The target is eukaryotic translation initiation factor 5A from Bdelloidea: MTSIDFNFAEPIASLNRYDYENDDCYPVDIGDIKVSQFIVLNSRPYKVVEVAHSKPGKHGHAKSRLVGIDLFTGKRIEEVRPCGQVVQAPNVKKTDYLLVNIDKDKYLTLMNEATCQLRSDLRLKTDHDLGAKIYEKFKNGEQLKVTVLKALDEEAIINYKVVVE

The starting binder is a nanobody, numbered sequentially along its chain: QLQLQESGPGLVKPSETLSLTCTVSGGSVLIWGYNVGWIRQPPGKGLEWIGDINFFGFTYYNPSLENRVTISVDTSKNQFSLKLSSVTAADTAVYYCARSDLGTERVSGIDVRGQGTLVTVSS

Structure prediction before any mutation:
């Protein structure tokens, strides 16, 4: 059983969530949201995959209908909100790392190639299809790069590549 | 069953932009956990990976092409596209659109591929 079932790692600043809310997200008018943009709903980060902004009728109010996919779980959500409502959009970051090592407890040693700095605070979930593939390829001696997605206070490995020359 | 079909001009003039579209049927173009992208095979040569785009919108391009290539997705049409600018005769090839699972391996990670379309660069 992994020690971090719901989070690969806590960022250093995760204990100061109100500070990260200002840095981790920014306000947007929901009426301006387009497909492929990101939005925070119910404290979760989503990618918008469908959107429709209605114009008001004579007695109705303009509405925005959104369908989003959770960036980390893949769960689908549908929301209808008044146009003009201010919502939050997450700052979504990706970082590529060279996979240096996986220890016996499945903790990763990752190197940022741009800065040469190491991190060891992420644990690989090998009961997950992606994690199992990374583990097996590393054990077979392949050199790998991994992509870590960060949004709000959550991080996950979302991709890998086999390094060829 | 997911199917991919390439479309676009089969003849492109040198220095112009090669533009291809892949139409996805039997499933959504954007599926969490998958990448979509393009590969090509020049005459008499092996397969060359061009690039891909993942569900999150991040693109990965072959470094030899990255200054000339753009891959984009149009979810409303369930399509994704390739634009390769400033083409030369060296860009003559059979072009394939493809889907790969997470853990993209260049050519070898493809689980679904189109039949391919020949694009000839010629005046």
């Amino acid at each position: 059983m992994t020690s971090i079932d719901f989070n690969f790692a806590e960022p250093i600043a995760s204990l100061n969530r109100y500070d990260y809310e200002n840095d981790d997200c920014y306000p947007v008018d929901i009426g301006d949201i387009k497909v492929s943009q990101f939005i925070v709903l119910n404290s979760r980060p989503y990618k918008v995959v469908e959107v429709a902004h209605s114009k008001p009728g004579k007695h109705g109010h303009a509405k925005s209908r959104l369908v989003g996919i959770d960036l980390f779980t893949g769960k689908r959500i549908e929301e209808v909100r008044p146009c003009g409502q201010v919502v939050q959009a997450p700052n979504v970051k990706k970082t590529d790392y060279l996979l240096v090592n996986i220890d016996k407890d499945k903790y990763l040693t990752l190197m940022n190639e741009a800065t040469c700095q190491l991190r060891s605070d992420l644990r690989l979930k090998t009961d997950h299809d992606l994690g199992a593939k990374i583990y097996e390829k590393f054990k077979n001696g392949e050199q790998l790069k991994v992509t870590v997605l960060k949004a709000l206070d959550e991080e996950a490995i979302i991709n890998y590549k086999v390094v060829v020359e | 069953q997911l199917q991919l079909q390439e479309s676009g001009p089969g003849l492109v003039k040198p220095s112009e932009t090669l533009s291809l579209t892949c139409t996805v049927s039997g499933g959504s173009v954007l599926i969490w956990g998958y990448n979509v992208g393009w590969i090509r095979q020049p005459p008499g040569k092996g397969l060359e990976w061009i690039g891909d785009i993942n569900f999150f919108g991040f693109t990965y391009y072959n470094p030899s092409l990255e200054n000339r290539v753009t891959i984009s997705v149009d979810t409303s049409k369930n399509q994704f596209s390739l634009k390769l600018s400033s083409v030369t005769a060296a860009d003559t090839a059979v072009y394939y659109c493809a889907r790969s699972d997470l853990g993209t391996e260049r050519v070898s990670g493809i689980d679904v591929r189109g039949q391919g379309t020949l694009v000839t660069v010629s005046s």

Every structure and effect described here comes from computational prediction, not measurement.

Problem: The binder's Phe55, in CDR2, rests on target Lys47, Val49 and Ile69, and its backbone hydrogen-bonds to Lys47. Is swapping phenylalanine 55 to isoleucine expected to increase affinity?

Solution: No; a large decrease is expected, so the starting design remains the template. No reliable binding pose emerges, suggesting that a branched side chain cannot replace the flat ring.

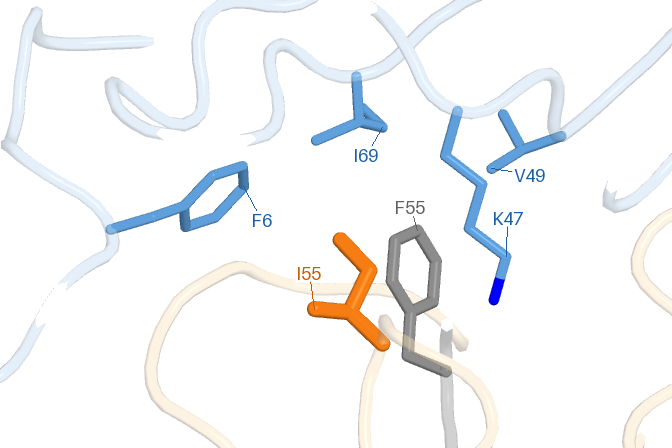
Phenylalanine 55 (gray) to isoleucine (orange), with target Phe6, Lys47, Val49 and Ile69 in blue. Throughout, dashed lines are the polar contacts of just the one model drawn; the text goes by what most predictions agree on, which may be fewer bonds.

Problem: Binder Phe56 lies against target Leu71, Leu149 and Ile158. Does swapping phenylalanine 56 to valine affect binding?

Solution: It seems to: predicted binding weakens sharply. The mutant cannot be placed with confidence, and valine is probably too short to reach across this hydrophobic patch.

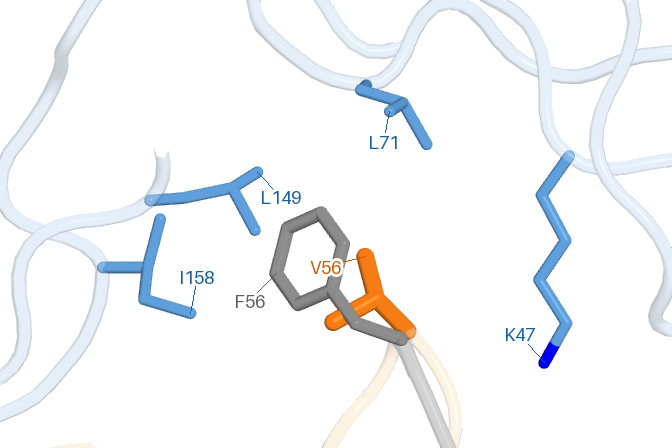
Phenylalanine 56 to valine, overlaid on the template's pose near target Leu71, Leu149 and Ile158.

Problem: Binder Trp32, in CDR1, covers target Ile69, Phe72, Thr73 and Gly74 and hydrogen-bonds to the Leu71 backbone. Leu102, in CDR3, grazes target Leu130, Lys133, Ile158 and Asn159. Is the effect of tryptophan 32 to tyrosine with leucine 102 to glutamine positive, negative, or null?

Solution: Strongly negative for predicted affinity. No convincing complex forms, and this mutant alone cannot show which swap is responsible.

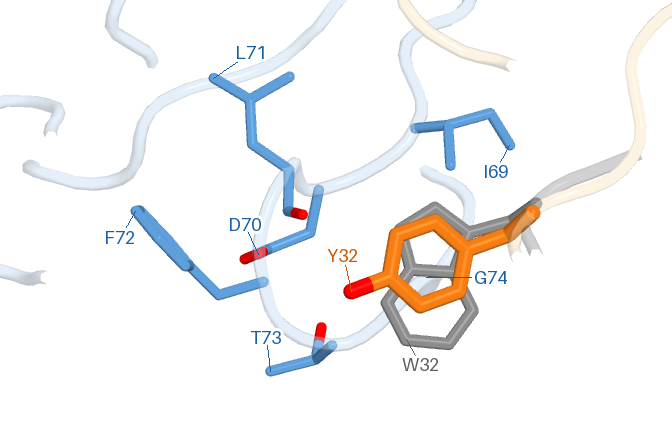
Tryptophan 32 to tyrosine, overlaid on the template's pose beside target Ile69 through Gly74.

Problem: The backbone of binder Gly103 hydrogen-bonds to target Asn159 and Tyr160. What does glycine 103 to lysine do to the interaction?

Solution: Nothing notable; the predicted interaction holds, and the template stays. The binder shifts and its lysine meets target Asp129, perhaps offsetting the loss of those bonds and of the salt bridge from binder Asp101 to target Lys133.

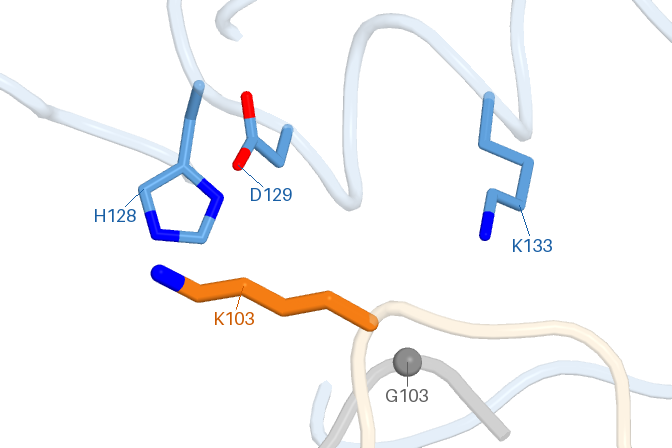
Glycine 103 to lysine near target His128, Asp129 and Lys133, with the template overlaid on the new pose.

Problem: Binder Phe56 sits on target Leu71, Leu149 and Ile158, while binder Thr104 brushes target Tyr160. Do phenylalanine 56 to tyrosine and threonine 104 to serine together weaken or strengthen the grip?

Solution: They strengthen the predicted grip, and this mutant becomes the template. In a shifted pose, Tyr56 still touches target Leu149 and Ile158 and hydrogen-bonds to the Leu71 backbone. The backbones of Tyr56 and Ser104 bond to target Lys94 and Lys133, respectively. Either swap could account for the gain.

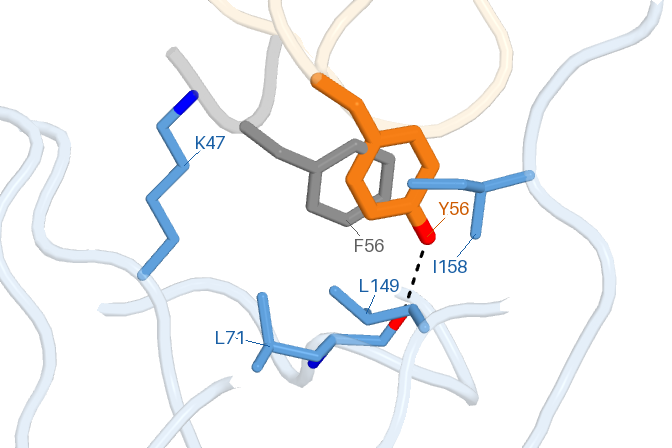
Phenylalanine 56 to tyrosine, with target Lys47, Leu71, Leu149 and Ile158.

Problem: Binder Leu30 lightly contacts target Ser36, Lys47 and Val49. Is leucine 30 to arginine expected to increase affinity?

Solution: No; a steep decrease is expected, with no dependable pose. Such light contacts hardly explain it, though a positive charge near target Lys47 may be unwelcome.

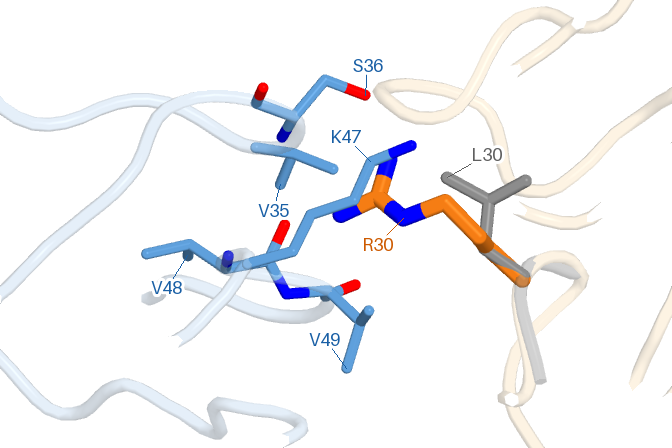
Leucine 30 to arginine, overlaid on the template's pose near target Ser36, Lys47 and Val49.

Problem: Binder Trp32 still covers target Ile69 and Phe72 through Gly74, bonding to the Leu71 backbone. Does tryptophan 32 to tyrosine affect binding on its own?

Solution: It seems to: modelled binding weakens greatly, and the pose becomes uncertain. The smaller ring probably cannot both span this loop and supply the hydrogen bond as the indole does.

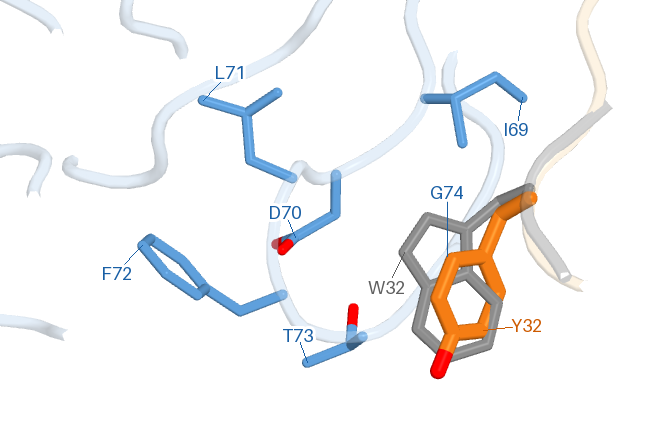
Tryptophan 32 to tyrosine, overlaid on the template's pose along target Ile69 through Gly74.

Problem: In this template, binder Gly103 only skims target Asp129 and Lys133. Is the effect of glycine 103 to glutamine positive, negative, or null?

Solution: Negative for predicted affinity. Glutamine settles against target Asp129, Leu130 and Lys133, and CDR2 gains hydrophobic contacts, but binder Phe58 and Tyr60 lose their hold on target Asn159. These mixed changes give no clear explanation.

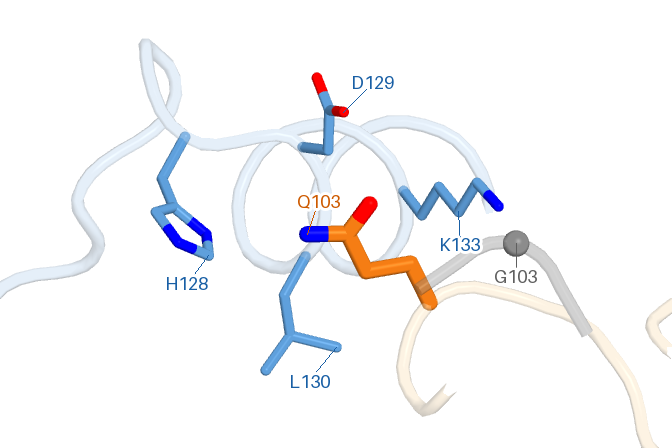
Glycine 103 to glutamine, with target Asp129, Leu130 and Lys133.

Problem: Binder Phe55 now leans on target Lys47 and Ile69, keeping its backbone bond to Lys47. What does phenylalanine 55 to isoleucine do in this template?

Solution: It greatly loosens the computed interaction. Again no trustworthy pose appears, which suggests that hydrophobicity without the ring's shape is insufficient.

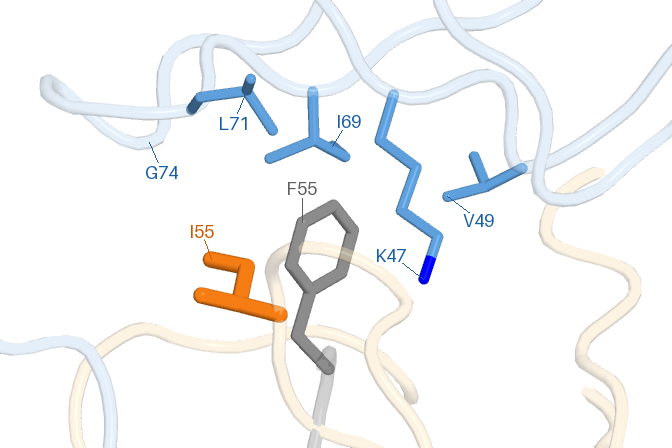
Phenylalanine 55 to isoleucine, with target Lys47, Val49 and Ile69.

Problem: Binder Tyr56 touches target Leu149 and Ile158 and hydrogen-bonds to Leu71 and Lys94. Does tyrosine 56 to tryptophan weaken or strengthen the grip?

Solution: Neither; the predicted grip is essentially unchanged, and the template keeps tyrosine. The pose shifts, trading contacts at target Asn159 for others at Lys161. Trp56 covers the same hydrophobic patch and also bonds to the target's Leu71 backbone, so either aromatic hydrogen-bond donor seems to serve.

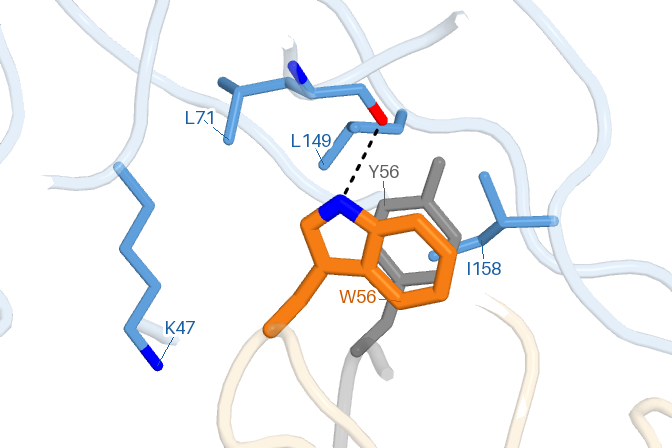
Tyrosine 56 to tryptophan, with target Leu71, Leu149 and Ile158.

Problem: The ring of binder Phe55 lies against target Lys47 and Ile69. Is phenylalanine 55 to glutamate expected to increase affinity?

Solution: No; a large decrease is expected, and the binder finds no reliable placement. Any attraction to the lysine apparently cannot repay the loss of nonpolar packing.

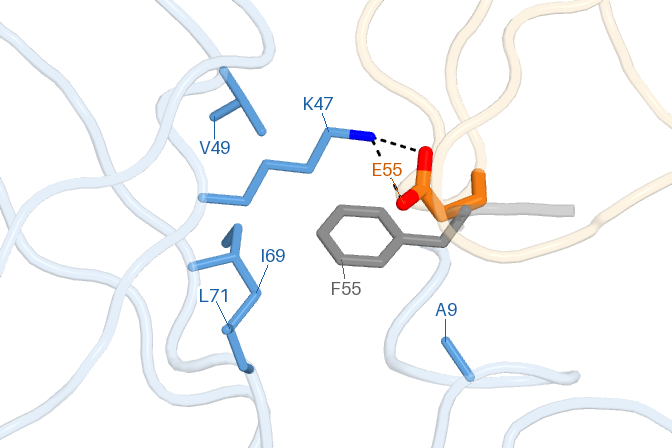
Phenylalanine 55 to glutamate, with target Lys47, Val49 and Ile69.

Problem: Binder Trp32 spans the target loop around Phe72, and binder Glu105 forms a salt bridge with target Lys137. Does tryptophan 32 to asparagine with glutamate 105 to tryptophan affect binding?

Solution: It seems to: predicted binding is far weaker, with no credible pose. Losing Trp32 is a likely cause, given the tyrosine result there, but the two swaps are not separated.

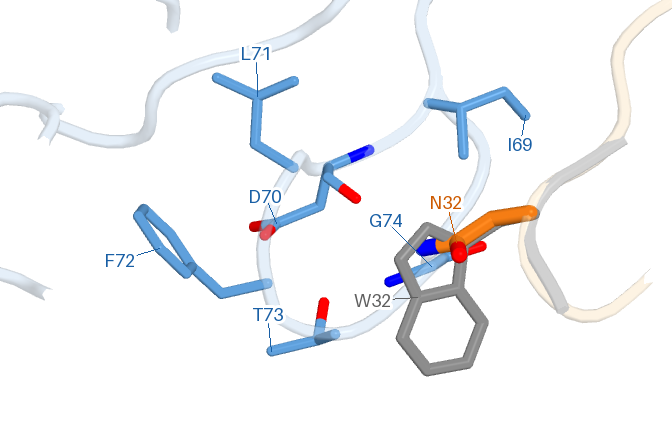
Tryptophan 32 to asparagine, overlaid on the template's pose beside target Ile69 through Gly74.

Problem: Binder Leu102 currently rests on target Asp129. Is the effect of leucine 102 to glycine positive, negative, or null?

Solution: Positive for predicted affinity, and the mutant becomes the template. Gly102 only grazes target Leu130, Lys133, Asn159 and Tyr160, but the binder shifts, bringing its Phe55, Tyr56 and Phe58 onto target Val49, Leu71 and Leu149, respectively, while giving up some contacts at Thr147 and Asn159. Removing a greasy side chain from beside a charge, or making CDR3 more flexible, may help.

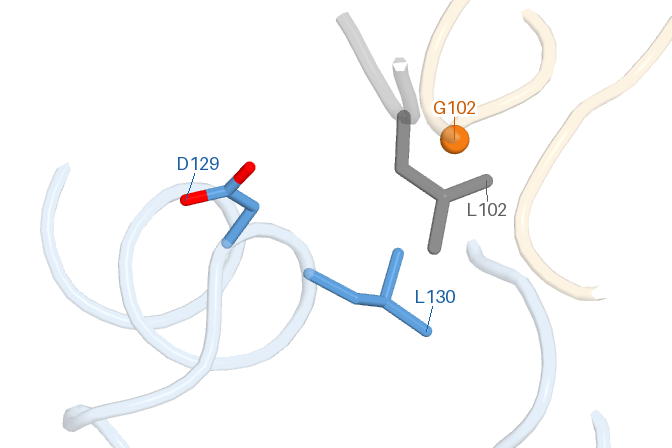
Leucine 102 to glycine, with target Asp129 and Leu130.

Problem: Binder Tyr56 nestles among target Leu71, Leu149 and Ile158, hydrogen-bonding to the Leu71 backbone. What does tyrosine 56 to phenylalanine do to the interaction?

Solution: It loosens the modelled interaction, so tyrosine stays. The ring keeps its three partners, but the hydrogen bond disappears, as does one from binder Gly103 to target Asn159. Because only the hydroxyl is removed, this swap supports its contribution.

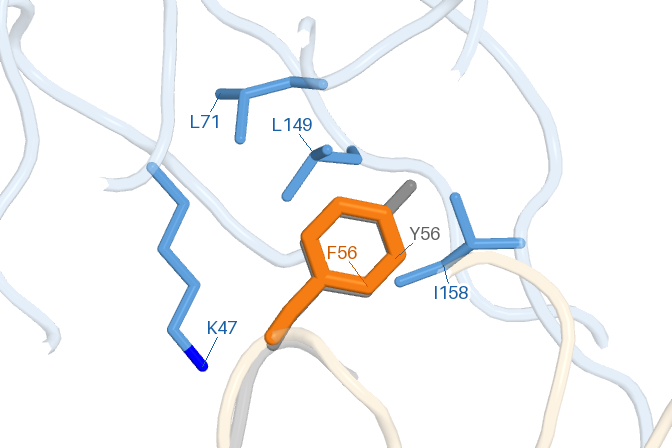
Tyrosine 56 to phenylalanine, with target Leu71, Leu149 and Ile158.

Problem: Binder Phe58 presses on target Lys94, Leu149 and Ile158, while binder Gly102 skims target Leu130, Lys133, Asn159 and Tyr160. Do phenylalanine 58 to glutamine and glycine 102 to glutamine weaken or strengthen the grip?

Solution: They weaken the predicted grip. The pose shifts, Gln58 retains only target Ile158, and Gln102 scarcely reaches target Lys133. Lost hydrophobic packing and lost loop flexibility are both plausible causes.

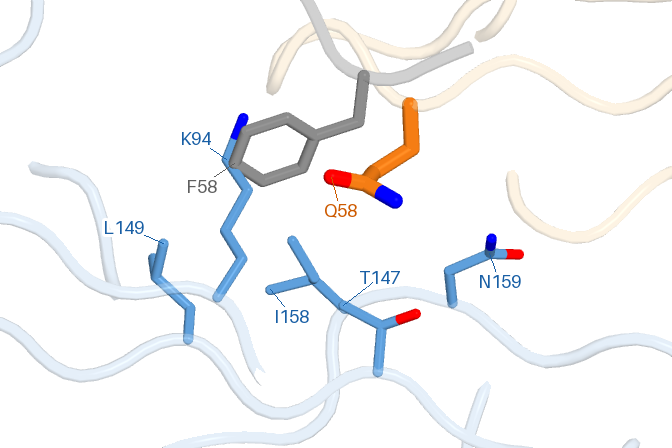
Phenylalanine 58 to glutamine, with target Lys94, Leu149 and Ile158.

Problem: Binder Glu105 forms a salt bridge with target Lys137 and lies against Tyr160 and Val162. Is glutamate 105 to glycine expected to increase affinity?

Solution: Yes, an increase is expected, and this mutant becomes the template. Glycine merely brushes target Lys161 and Val162, so the contacts do not explain the gain. It may let CDR3 lie more easily along that strand.

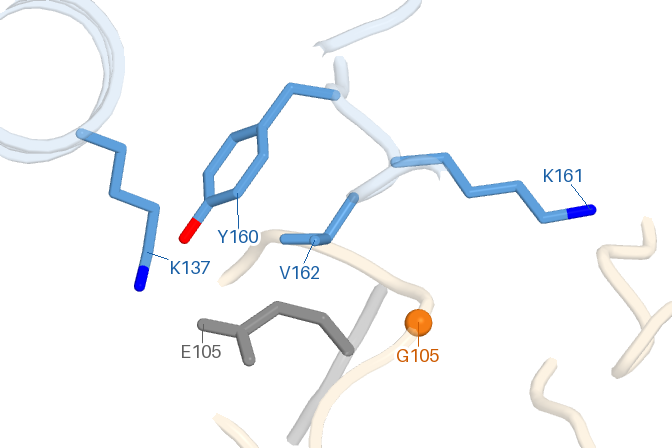
Glutamate 105 to glycine, with target Lys137, Tyr160, Lys161 and Val162.

Problem: Binder Asp101 holds target Lys133 through a salt bridge and a backbone hydrogen bond. Binder Arg106 bonds to target Tyr160, close to the like charge of Lys137. Does aspartate 101 to glutamine with arginine 106 to isoleucine affect binding?

Solution: It doesn't appear to in the prediction, and the template stays. Gln101 keeps the backbone bond, and Ile106 meets target Val162. New packing and relief from repulsion may balance the lost polar contacts.

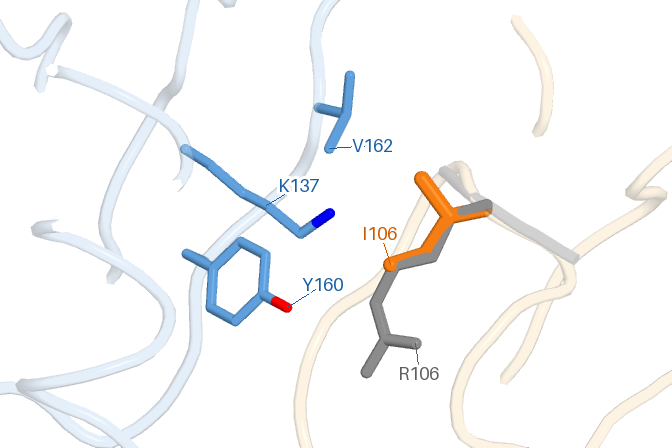
Arginine 106 to isoleucine, with target Lys137, Tyr160 and Val162.

Problem: Binder Asn35 hydrogen-bonds to target Asn159, and binder Asn54 lightly touches target Ile158 and Asn159. Is the effect of asparagine 35 to threonine with asparagine 54 to glutamine positive, negative, or null?

Solution: Strongly negative for predicted affinity, leaving no convincing pose. Threonine may miss the hydrogen bond, or the longer glutamine may crowd the strand; neither is tested alone.

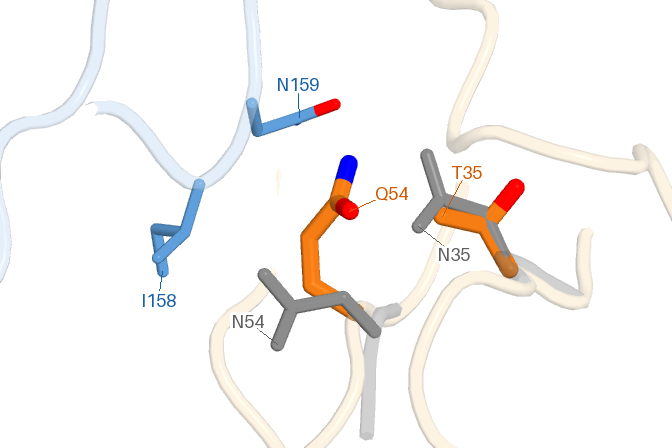
Asparagine 35 to threonine and asparagine 54 to glutamine, overlaid on the template's pose near target Ile158 and Asn159.

The best design of the series, predicted to bind far better than the start, carries phenylalanine 56 to tyrosine, leucine 102 to glycine, threonine 104 to serine and glutamate 105 to glycine: QLQLQESGPGLVKPSETLSLTCTVSGGSVLIWGYNVGWIRQPPGKGLEWIGDINFYGFTYYNPSLENRVTISVDTSKNQFSLKLSSVTAADTAVYYCARSDGGSGRVSGIDVRGQGTLVTVSS

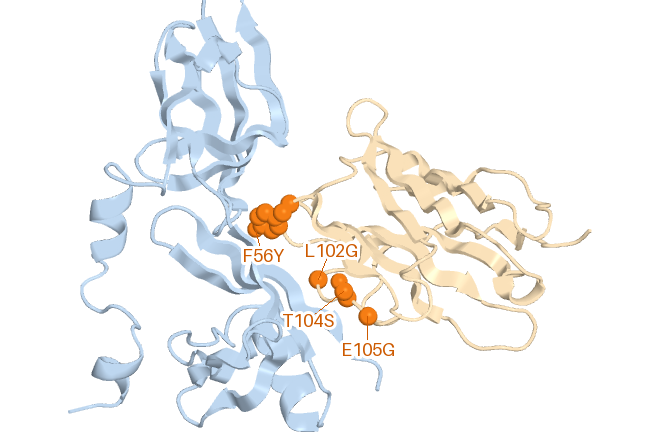
The final complex, with the target pale blue, the binder pale orange and side chains that differ from the start as orange spheres.

Against this target, the predictions favor a cluster of binder aromatics: tryptophan at 32 over the target's Leu71 to Gly74 stretch, phenylalanine at 55 on target Lys47, Val49 and Ile69, and probably phenylalanine at 58 on target Leu149 and Ile158. Binder position 56 does best with tyrosine or tryptophan, which cover the hydrophobic patch while hydrogen-bonding to the target's Leu71 backbone.

In CDR3 they favor glycine at 102 and 105. In the best design, binder Asn35, Gly103 and Ser104 all hydrogen-bond to target Asn159, and the serine's backbone pairs with that of target Tyr160 and Val162. The predictions argue against smaller or nonaromatic replacements at binder positions 32, 55 and 56, arginine at 30, glutamine at 103, and threonine at 35 combined with glutamine at 54.